# Mutating a minibinder against a Faecalicoccus membrane protein

Our target is a predicted integral membrane protein from Faecalicoccus.

Target sequence: MSKHIKWRWASLAIALLIFWFSGRNASQSTLQSDSFLFLFPFLQEDTARFLIRKLAHFTIYMVLGFCVYRSFKEPQSKWAFGLSLILCFLYACSDEFHQFFIAGRSAQFTDVMIDTCGVLIGQTLSHISIKKWG

Starting minibinder sequence: SKEDLRDLRPHIRQSMRTLHAAFEFTMAWEARKGADAPTPVYDNPDVRLAIAFYLFAARFLEELERATLEEIAQ

This is the structural model for those sequences.
């Protein structure tokens, strides 16, 4: 299996994971974030849950951007940066559209911004890793 | 190698420009949504967090550029 095809499968797996998290209702989402409350004992629980959910979004889209960038045959071209960003941005927009139909969840364009921050960092790190490690 | 690090700087700068453009668009969008609202856009916790992630991402890229330049100088 070629290296780029492996990264395409990894990208699909991450996209499916994002879809799964987005499909959980407010109660299920709260239970997920409650598992990480121990990381923020100095915050009120509602504030910690809000932060954990946003950090999770940021982190998973960072991983997605890393993988999508590597899924192109020529990942170091300027087109790869633009295409990776466009694909991940459109996915983030579709993810917000999907959340519109989930009970207790709301669609937020500010979430797309957070996801885009993650993607940009992820694809930048991916570019660096190719230069260093091939 | 120092040559590989020099090749990275244009991509870091491109990422920084894209981040700033995305941030400007998001803030303009939120300002339009709240144009008739009684509270400032910055009172929205979702907007505050988006600003925080923007500042973190921008700082991360700036420090990455700085570290790259320091390695080239050695």
């Amino acid at each position: 299996m070629s290296k780029h095809i492996k990264w395409r499968w990894a990208s699909l797996a991450i996209a499916l994971l994002i879809f799964w998290f987005s499909g959980r209702n407010a109660s299920q989402s709260t239970l997920q974030s409650d598992s990480f409350l121990f990381l923020f004992p100095f915050l009120q629980e509602d504030t910690a849950r809000f932060l954990i959910r946003k950090l999770a979004h940021f982190t998973i889209y960072m991983v997605l951007g890393f993988c999508v960038y590597r899924s192109f045959k020529e990942p170091q071209s300027k087109w790869a940066f633009g295409l990776s960003l466009i694909l991940c941005f459109l996915y983030a927009c579709s993810d917000e559209f999907h959340q519109f139909f989930i009970a207790g969840r709301s669609a937020q364009f500010t979430d797309v911004m957070i996801d885009t921050c993650g993607v940009l960092i992820g694809q930048t790190l991916s570019h660096i890793s190719i230069k260093k490690w091939g | 190698s120092k040559e590989d690090l020099r090749d990275l700087r244009p991509h870091i700068r491109q990422s920084m420009r894209t981040l700033h453009a995305a941030f400007e668009f998001t803030m303009a969008w939120e300002a339009r949504k709240g144009a008739d609202a009684p509270t400032p856009v910055y009172d929205n916790p979702d907007v505050r967090l988006a600003i925080a992630f923007y500042l973190f991402a921008a700082r991360f890229l700036e420090e990455l550029e700085r570290a790259t330049l320091e390695e080239i100088a050695q």

The structures and binding effects we discuss are computed rather than measured, and they could be mistaken.

## F25I

We take the starting design as our baseline. F25, on the binder's first helix, rests against the target's F109, and we replace it with isoleucine. For F25I, predicted binding to the target holds steady.

The shorter side chain has no consistent contact with the target, which suggests that this particular pairing of aromatic rings contributes little. We keep F25.

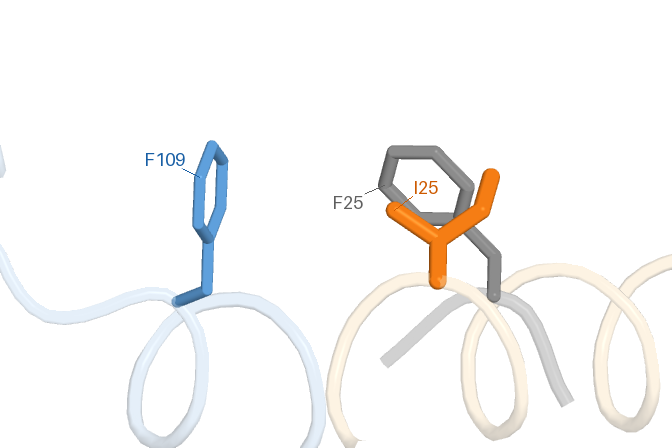
F25I beside the target's F109, with the old side chain in gray, the new one in orange and the target in blue. Throughout, dashed lines are the polar contacts of just the one model drawn; the text counts only contacts that most of the models share.

## F53R

On the binder's second helix, F53 sits among the target's K54, L55, F58 and I114. We look at arginine here, and the predicted call is that it greatly reduces binding.

This mutant has no reliable modelled placement, so we have no new contacts to inspect. A likely problem is putting a positive charge into a mostly hydrophobic patch, next to a lysine. The baseline stands.

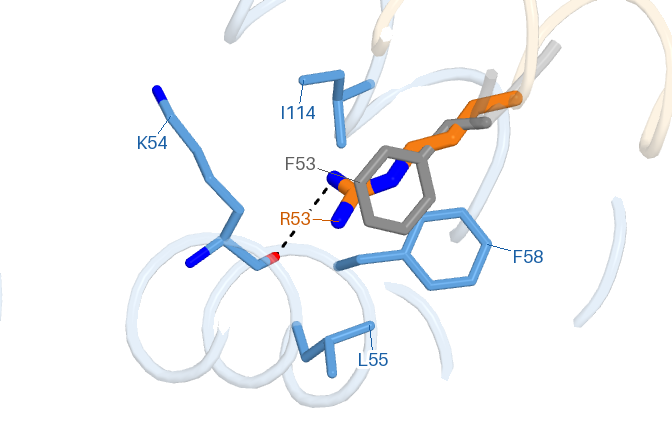
F53R with the target's K54, L55, F58 and I114.

## F53Q

Now we give that same position glutamine, again removing the ring that touches the target's K54, L55, F58 and I114. F53Q is predicted to render the binder far less potent at binding than the baseline.

Again, the binder's position on the target is uncertain. Glutamine is neutral, so charge alone cannot explain both results. The simpler inference is that this patch needs a large nonpolar side chain, and F53 stays.

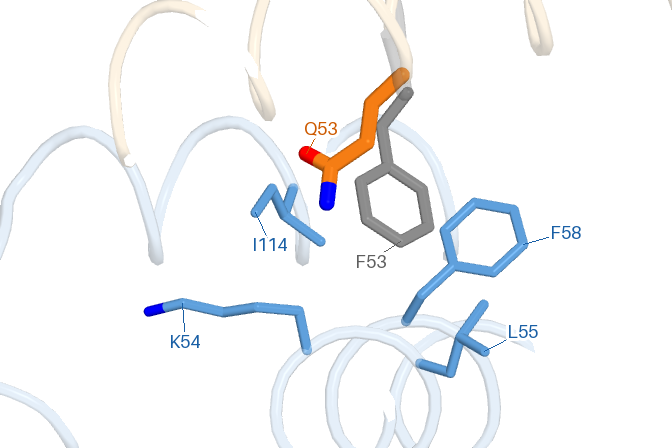
F53Q, laid onto the baseline's pose, with the target's K54, L55, F58 and I114.

## L49M

One helical turn away, the binder's L49 lies against the target's F50 and K54, and we change it to methionine. So here's the deal with this mutant: it is predicted to bind the target better.

M49 keeps those partners and also reaches the target's L51. Methionine is longer and more flexible than leucine, which probably lets it cover more of this greasy surface. L49M joins the baseline.

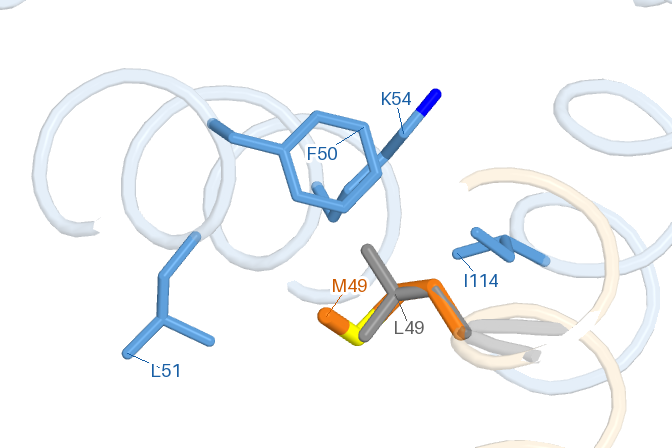
L49M with the target's F50, L51, K54 and I114.

## D46N

Near the start of the second helix, the binder's D46 touches the target's F50 and forms a salt bridge with its K54. Our annotation for D46N is that the binder is expected to bind no differently.

N46 still touches F50, hydrogen bonds to the target's K54 and Q108, and lies against Q108 and T110. Elsewhere, the binder's L19 loses the target's C117. The new contacts may roughly repay the lost salt bridge. We stay with D46.

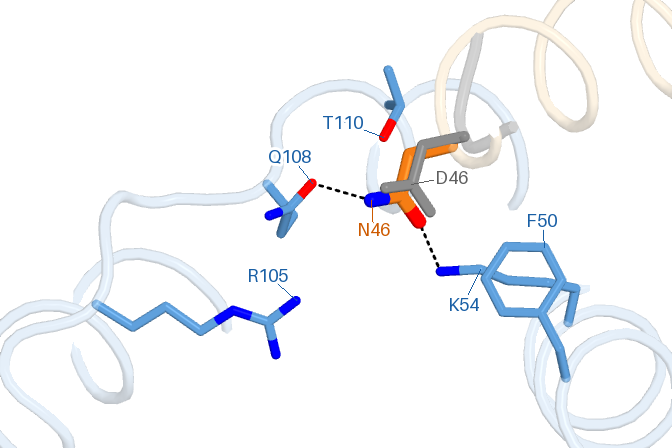
D46N with the target's F50, K54, R105, Q108 and T110.

## L19M and D46N

Here D46N, at the residue facing the target's F50 and K54, comes with L19M on the first helix, where leucine touches the target's M113, C117 and L120. Under this pair, predicted binding is worse.

N46 again hydrogen bonds to K54 and Q108, while M19 keeps C117 and L120 but lets go of M113. Since D46N alone makes little difference, suspicion falls on L19M or on the combination. Perhaps leucine's branched shape fits this spot more closely. We carry neither forward.

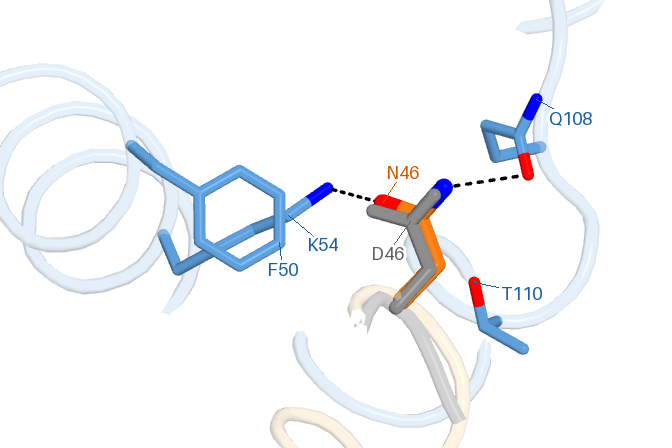
D46N in the double mutant, with the target's F50, K54, Q108 and T110.

## D7N and V47E

The binder's D7, early in the first helix, hydrogen bonds to the target's H127 and makes a salt bridge with its K131. V47, on the second helix, only grazes the target's T110. For D7N with V47E, computed binding is lower.

N7 has no lasting partner, and E47 remains at the fringe of T110. The binder's F60 gains the target's T124, but its L19 and M49 lose the target's C117 and L51, respectively. Losing the charge pair is a plausible cause, although we cannot separate the two mutations. Both are set aside.

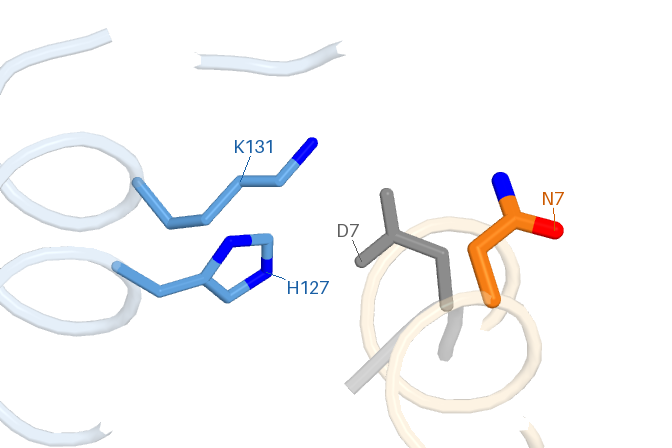
D7N with the target's H127 and K131.

## E30Y and P45F

The binder's E30, late in the first helix, touches the target's T110, and its P45, at the head of the second, touches the target's F50. We look at E30Y and P45F together, and the prediction is a large drop in binding.

No dependable arrangement of the complex emerges, so contacts cannot tell us why. The bulky rings might crowd the interface, or losing proline might unsettle the start of the helix. We keep neither mutation.

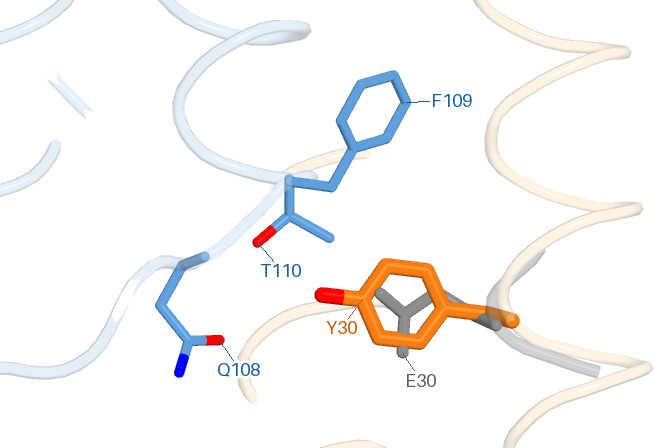
E30Y with the target's Q108, F109 and T110.

## W29F

On the binder's first helix, W29 leans on the target's F109, and we swap it for phenylalanine. In the prediction, W29F leaves the binder about as potent at binding as the baseline.

F29 still meets F109, although the binder's L19 slips away from the target's M113 and C117. A smaller aromatic ring appears to be enough here, but it offers no gain, so W29 remains.

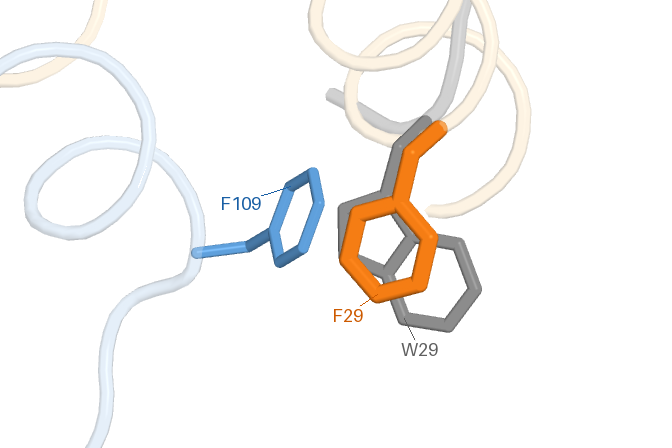
W29F beside the target's F109.

## T26Y

A turn earlier on that helix, the binder's T26 touches the target's T110, and we put in tyrosine. Here's the story with T26Y: it is modelled to bind the target better.

Y26 spreads across the target's F109, T110 and M113 and hydrogen bonds to T110. Tyrosine probably suits this mixed surface because it offers both a broad ring and a polar group.

Contacts also shift farther away. The binder's L8 gains the target's K131, and its H11 gains Y69 and T124, while the binder's T18, L19 and E30 lose L85, M113 and T110, respectively. The benefit may therefore be more than local. T26Y enters the baseline alongside L49M.

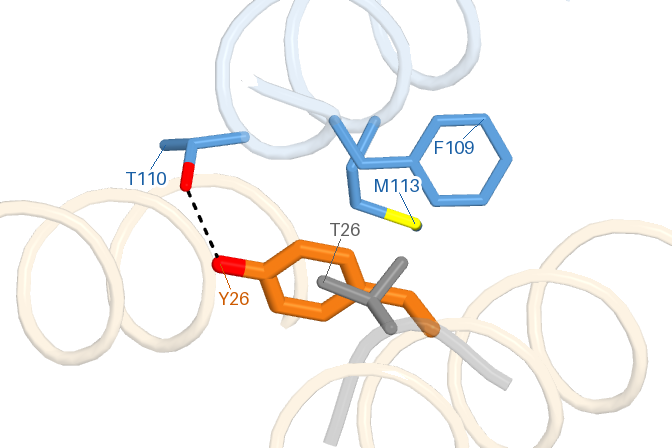
T26Y with the target's F109, T110 and M113.

## F60L

Farther along the second helix, the binder's F60 covers the target's I121 and L125. We annotate F60L as making no real difference to predicted binding.

L60 holds I121 but not L125, and the binder's neighbouring L61 picks up I121. It seems that a smaller hydrophobic residue will do, perhaps because its neighbour compensates. The baseline keeps F60.

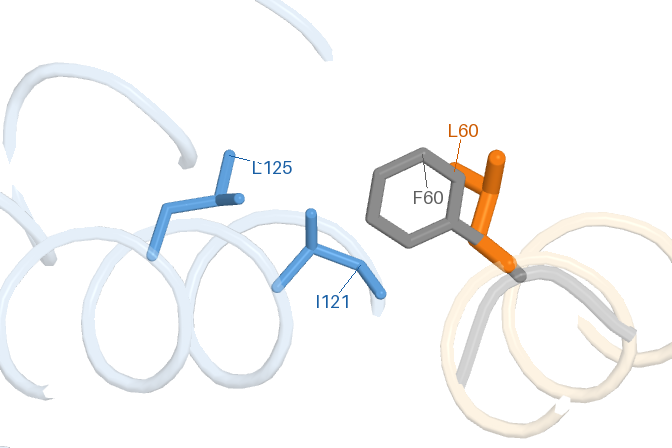
F60L with the target's I121 and L125.

## Q14L

Back on the first helix, the binder's Q14 lies against the target's F81, and we make it leucine. Under Q14L, computed binding is essentially unaffected.

L14 touches the same ring and nothing new. You might expect a nonpolar residue to be a better partner for phenylalanine, but that alone apparently adds little here. Q14 stays.

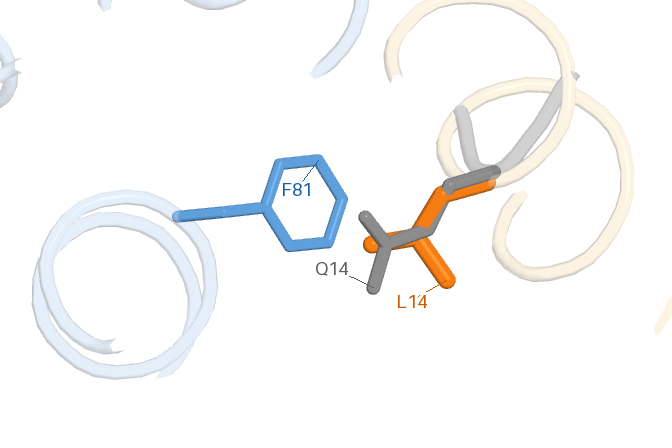
Q14L beside the target's F81.

## L8I and A22F

Both of these mutations sit on the binder's first helix. L8 touches the target's H127, I128 and K131, while little A22 touches its M113. For L8I with A22F, predicted binding is higher.

F22 keeps M113 and extends to the target's L85, F89 and T116. I8 keeps I128 and K131 and trades H127 for the target's K132. Meanwhile, the binder's D7 settles against K131, and its H11 loses the target's Y69.

It is tempting to infer that the new ring fills hydrophobic space that alanine leaves empty. But neither mutation is tested alone, so the credit belongs to the pair. Both go into the baseline.

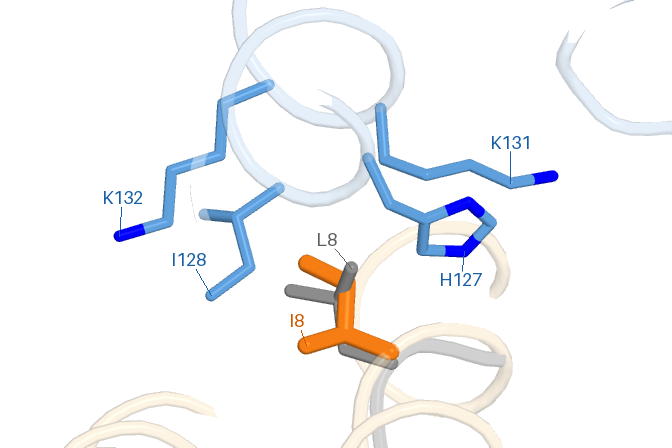
L8I with the target's H127, I128, K131 and K132.

## F53D and E71D

We return to the binder's F53, nestled among the target's K54, L55, F58 and I114. It becomes aspartate, as does E71, which forms a salt bridge from the end of the second helix to the target's K132. The predicted call on this pair is sharply reduced binding.

D53 touches F58, I114 and the target's C117, but loses K54 and L55. The shorter D71 has no stable contact. The binder's I8 and T18 also lose the target's K132 and F81, respectively. Given the arginine and glutamine results, removing the hydrophobic ring is probably the main cost, though the broken salt bridge may add to it. We leave both mutations behind.

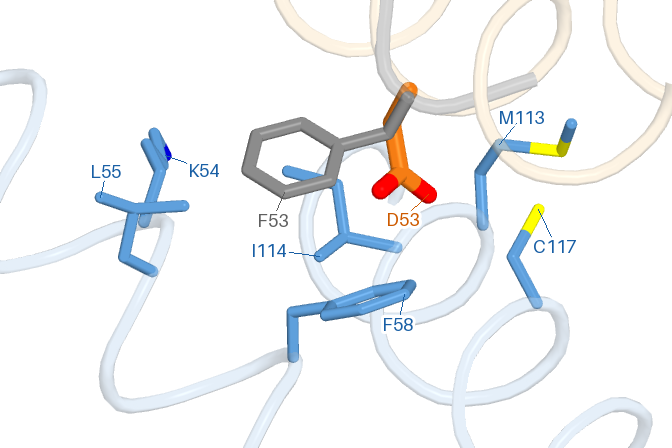
F53D with the target's K54, L55, F58, M113, I114 and C117.

## S15A

The binder's S15, midway along the first helix, hydrogen bonds to the target's T124, and alanine removes its hydroxyl. S15A is expected to leave the binder about equal to the baseline in binding potency.

The hydrogen bond goes, A15 touches the target's F81, and the binder's H11 regains the target's Y69. Either that bond is worth little or the new packing offsets its loss. We retain S15.

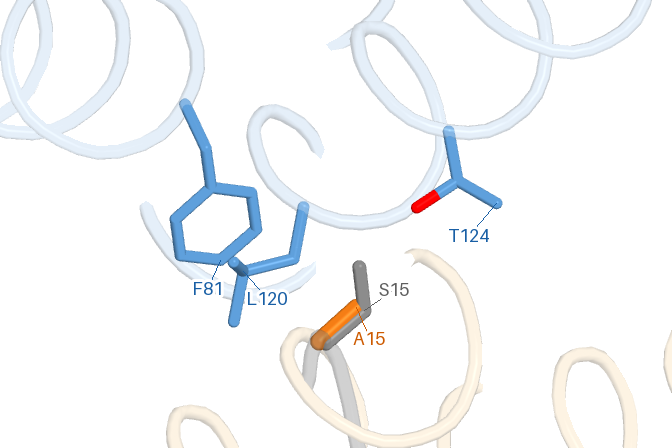
S15A with the target's F81, L120 and T124.

## H11L

One turn back, the binder's H11 sits among the target's F81, T124 and H127, and we substitute leucine. So here's the deal with H11L: it is predicted to bind the target worse.

L11 keeps F81 and H127 but misses T124. Nearby, the binder's D7, I8 and Q14 lose their packing against the target's K131, K132 and F81, respectively. Histidine's flat, polar ring may seat this stretch of helix in a way leucine cannot. H11 stays.

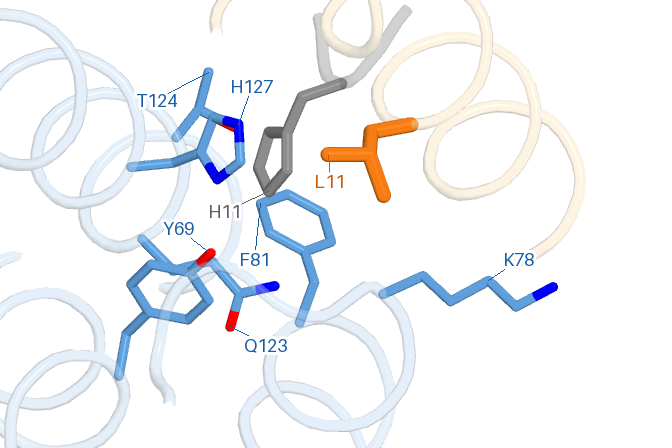
H11L with the target's Y69, K78, F81, Q123, T124 and H127.

## A57P

In the middle of the second helix, the binder's A57 tucks against the target's C117 and I121. Our annotation for A57P is that it makes predicted binding far worse.

The mutant cannot be placed on the target with any certainty. Proline lacks the backbone hydrogen that helical bonding needs, so it probably distorts the helix just a turn from the binder's F53. We keep alanine.

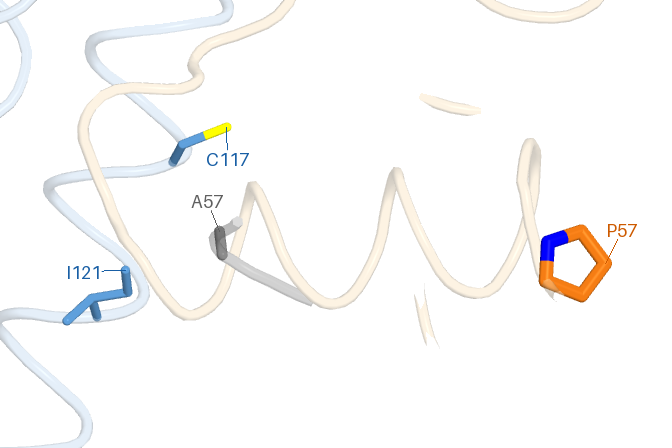
A57P, laid onto the baseline's pose, with the target's C117 and I121.

## Q14L on the current baseline

We meet Q14L again, now with I8 and F22 in the binder and Q14 still resting on the target's F81. Under this mutation, modelled binding is about the same.

As before, L14 simply keeps the contact with F81. Similar results on two backgrounds suggest that this position accepts either side chain, and the baseline is unchanged.

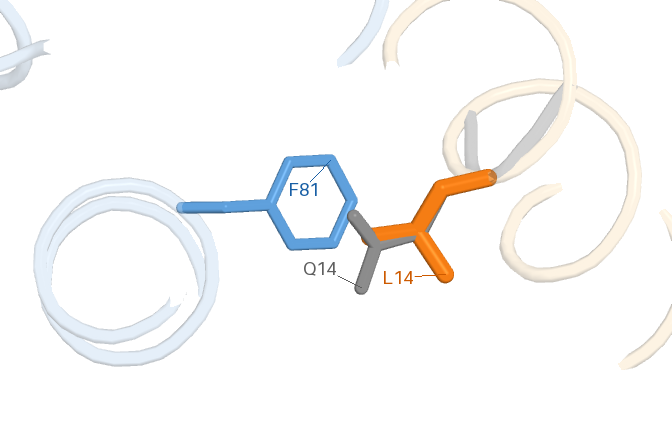
Q14L on the current baseline, beside the target's F81.

## L8I, A22F, T26Y and L49M together

The best design in this series carries L8I, A22F, T26Y and L49M. It is predicted to bind far better than the starting design, and its interface is modelled with confidence.

Its sequence is: SKEDLRDIRPHIRQSMRTLHAFFEFYMAWEARKGADAPTPVYDNPDVRMAIAFYLFAARFLEELERATLEEIAQ

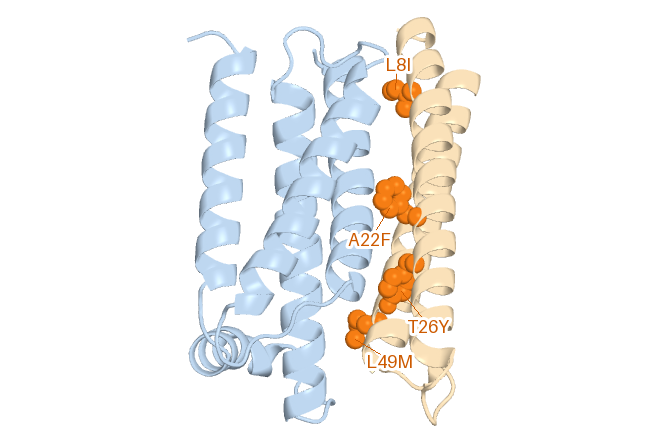
The whole final complex, with the target in pale blue, the binder in pale orange and the side chains that differ from the start as orange spheres.

So what does this target want? The predictions favor two intact helices that cover its hydrophobic surface. On the binder's second helix, they favor a large nonpolar ring at 53, facing the target's K54, L55, F58 and I114, along with flexible methionine at 49 and helix-friendly alanine at 57.

On the first helix, they favor tyrosine at 26 for packing and hydrogen bonding around the target's T110, and phenylalanine at 22 paired with isoleucine at 8. They prefer histidine to leucine at 11 and, less certainly, support keeping leucine at 19 and aspartate at 7, opposite the target's K131. Binder positions 14, 15, 25, 29, 46 and 60 each tolerate the substitution tried.

The predictions argue against polar or charged residues at 53, proline at 57, and the combination of E30Y with P45F. Extra hydrophobicity is no guarantee of a gain: the favored mutants reach additional target surface while keeping most of the existing packing.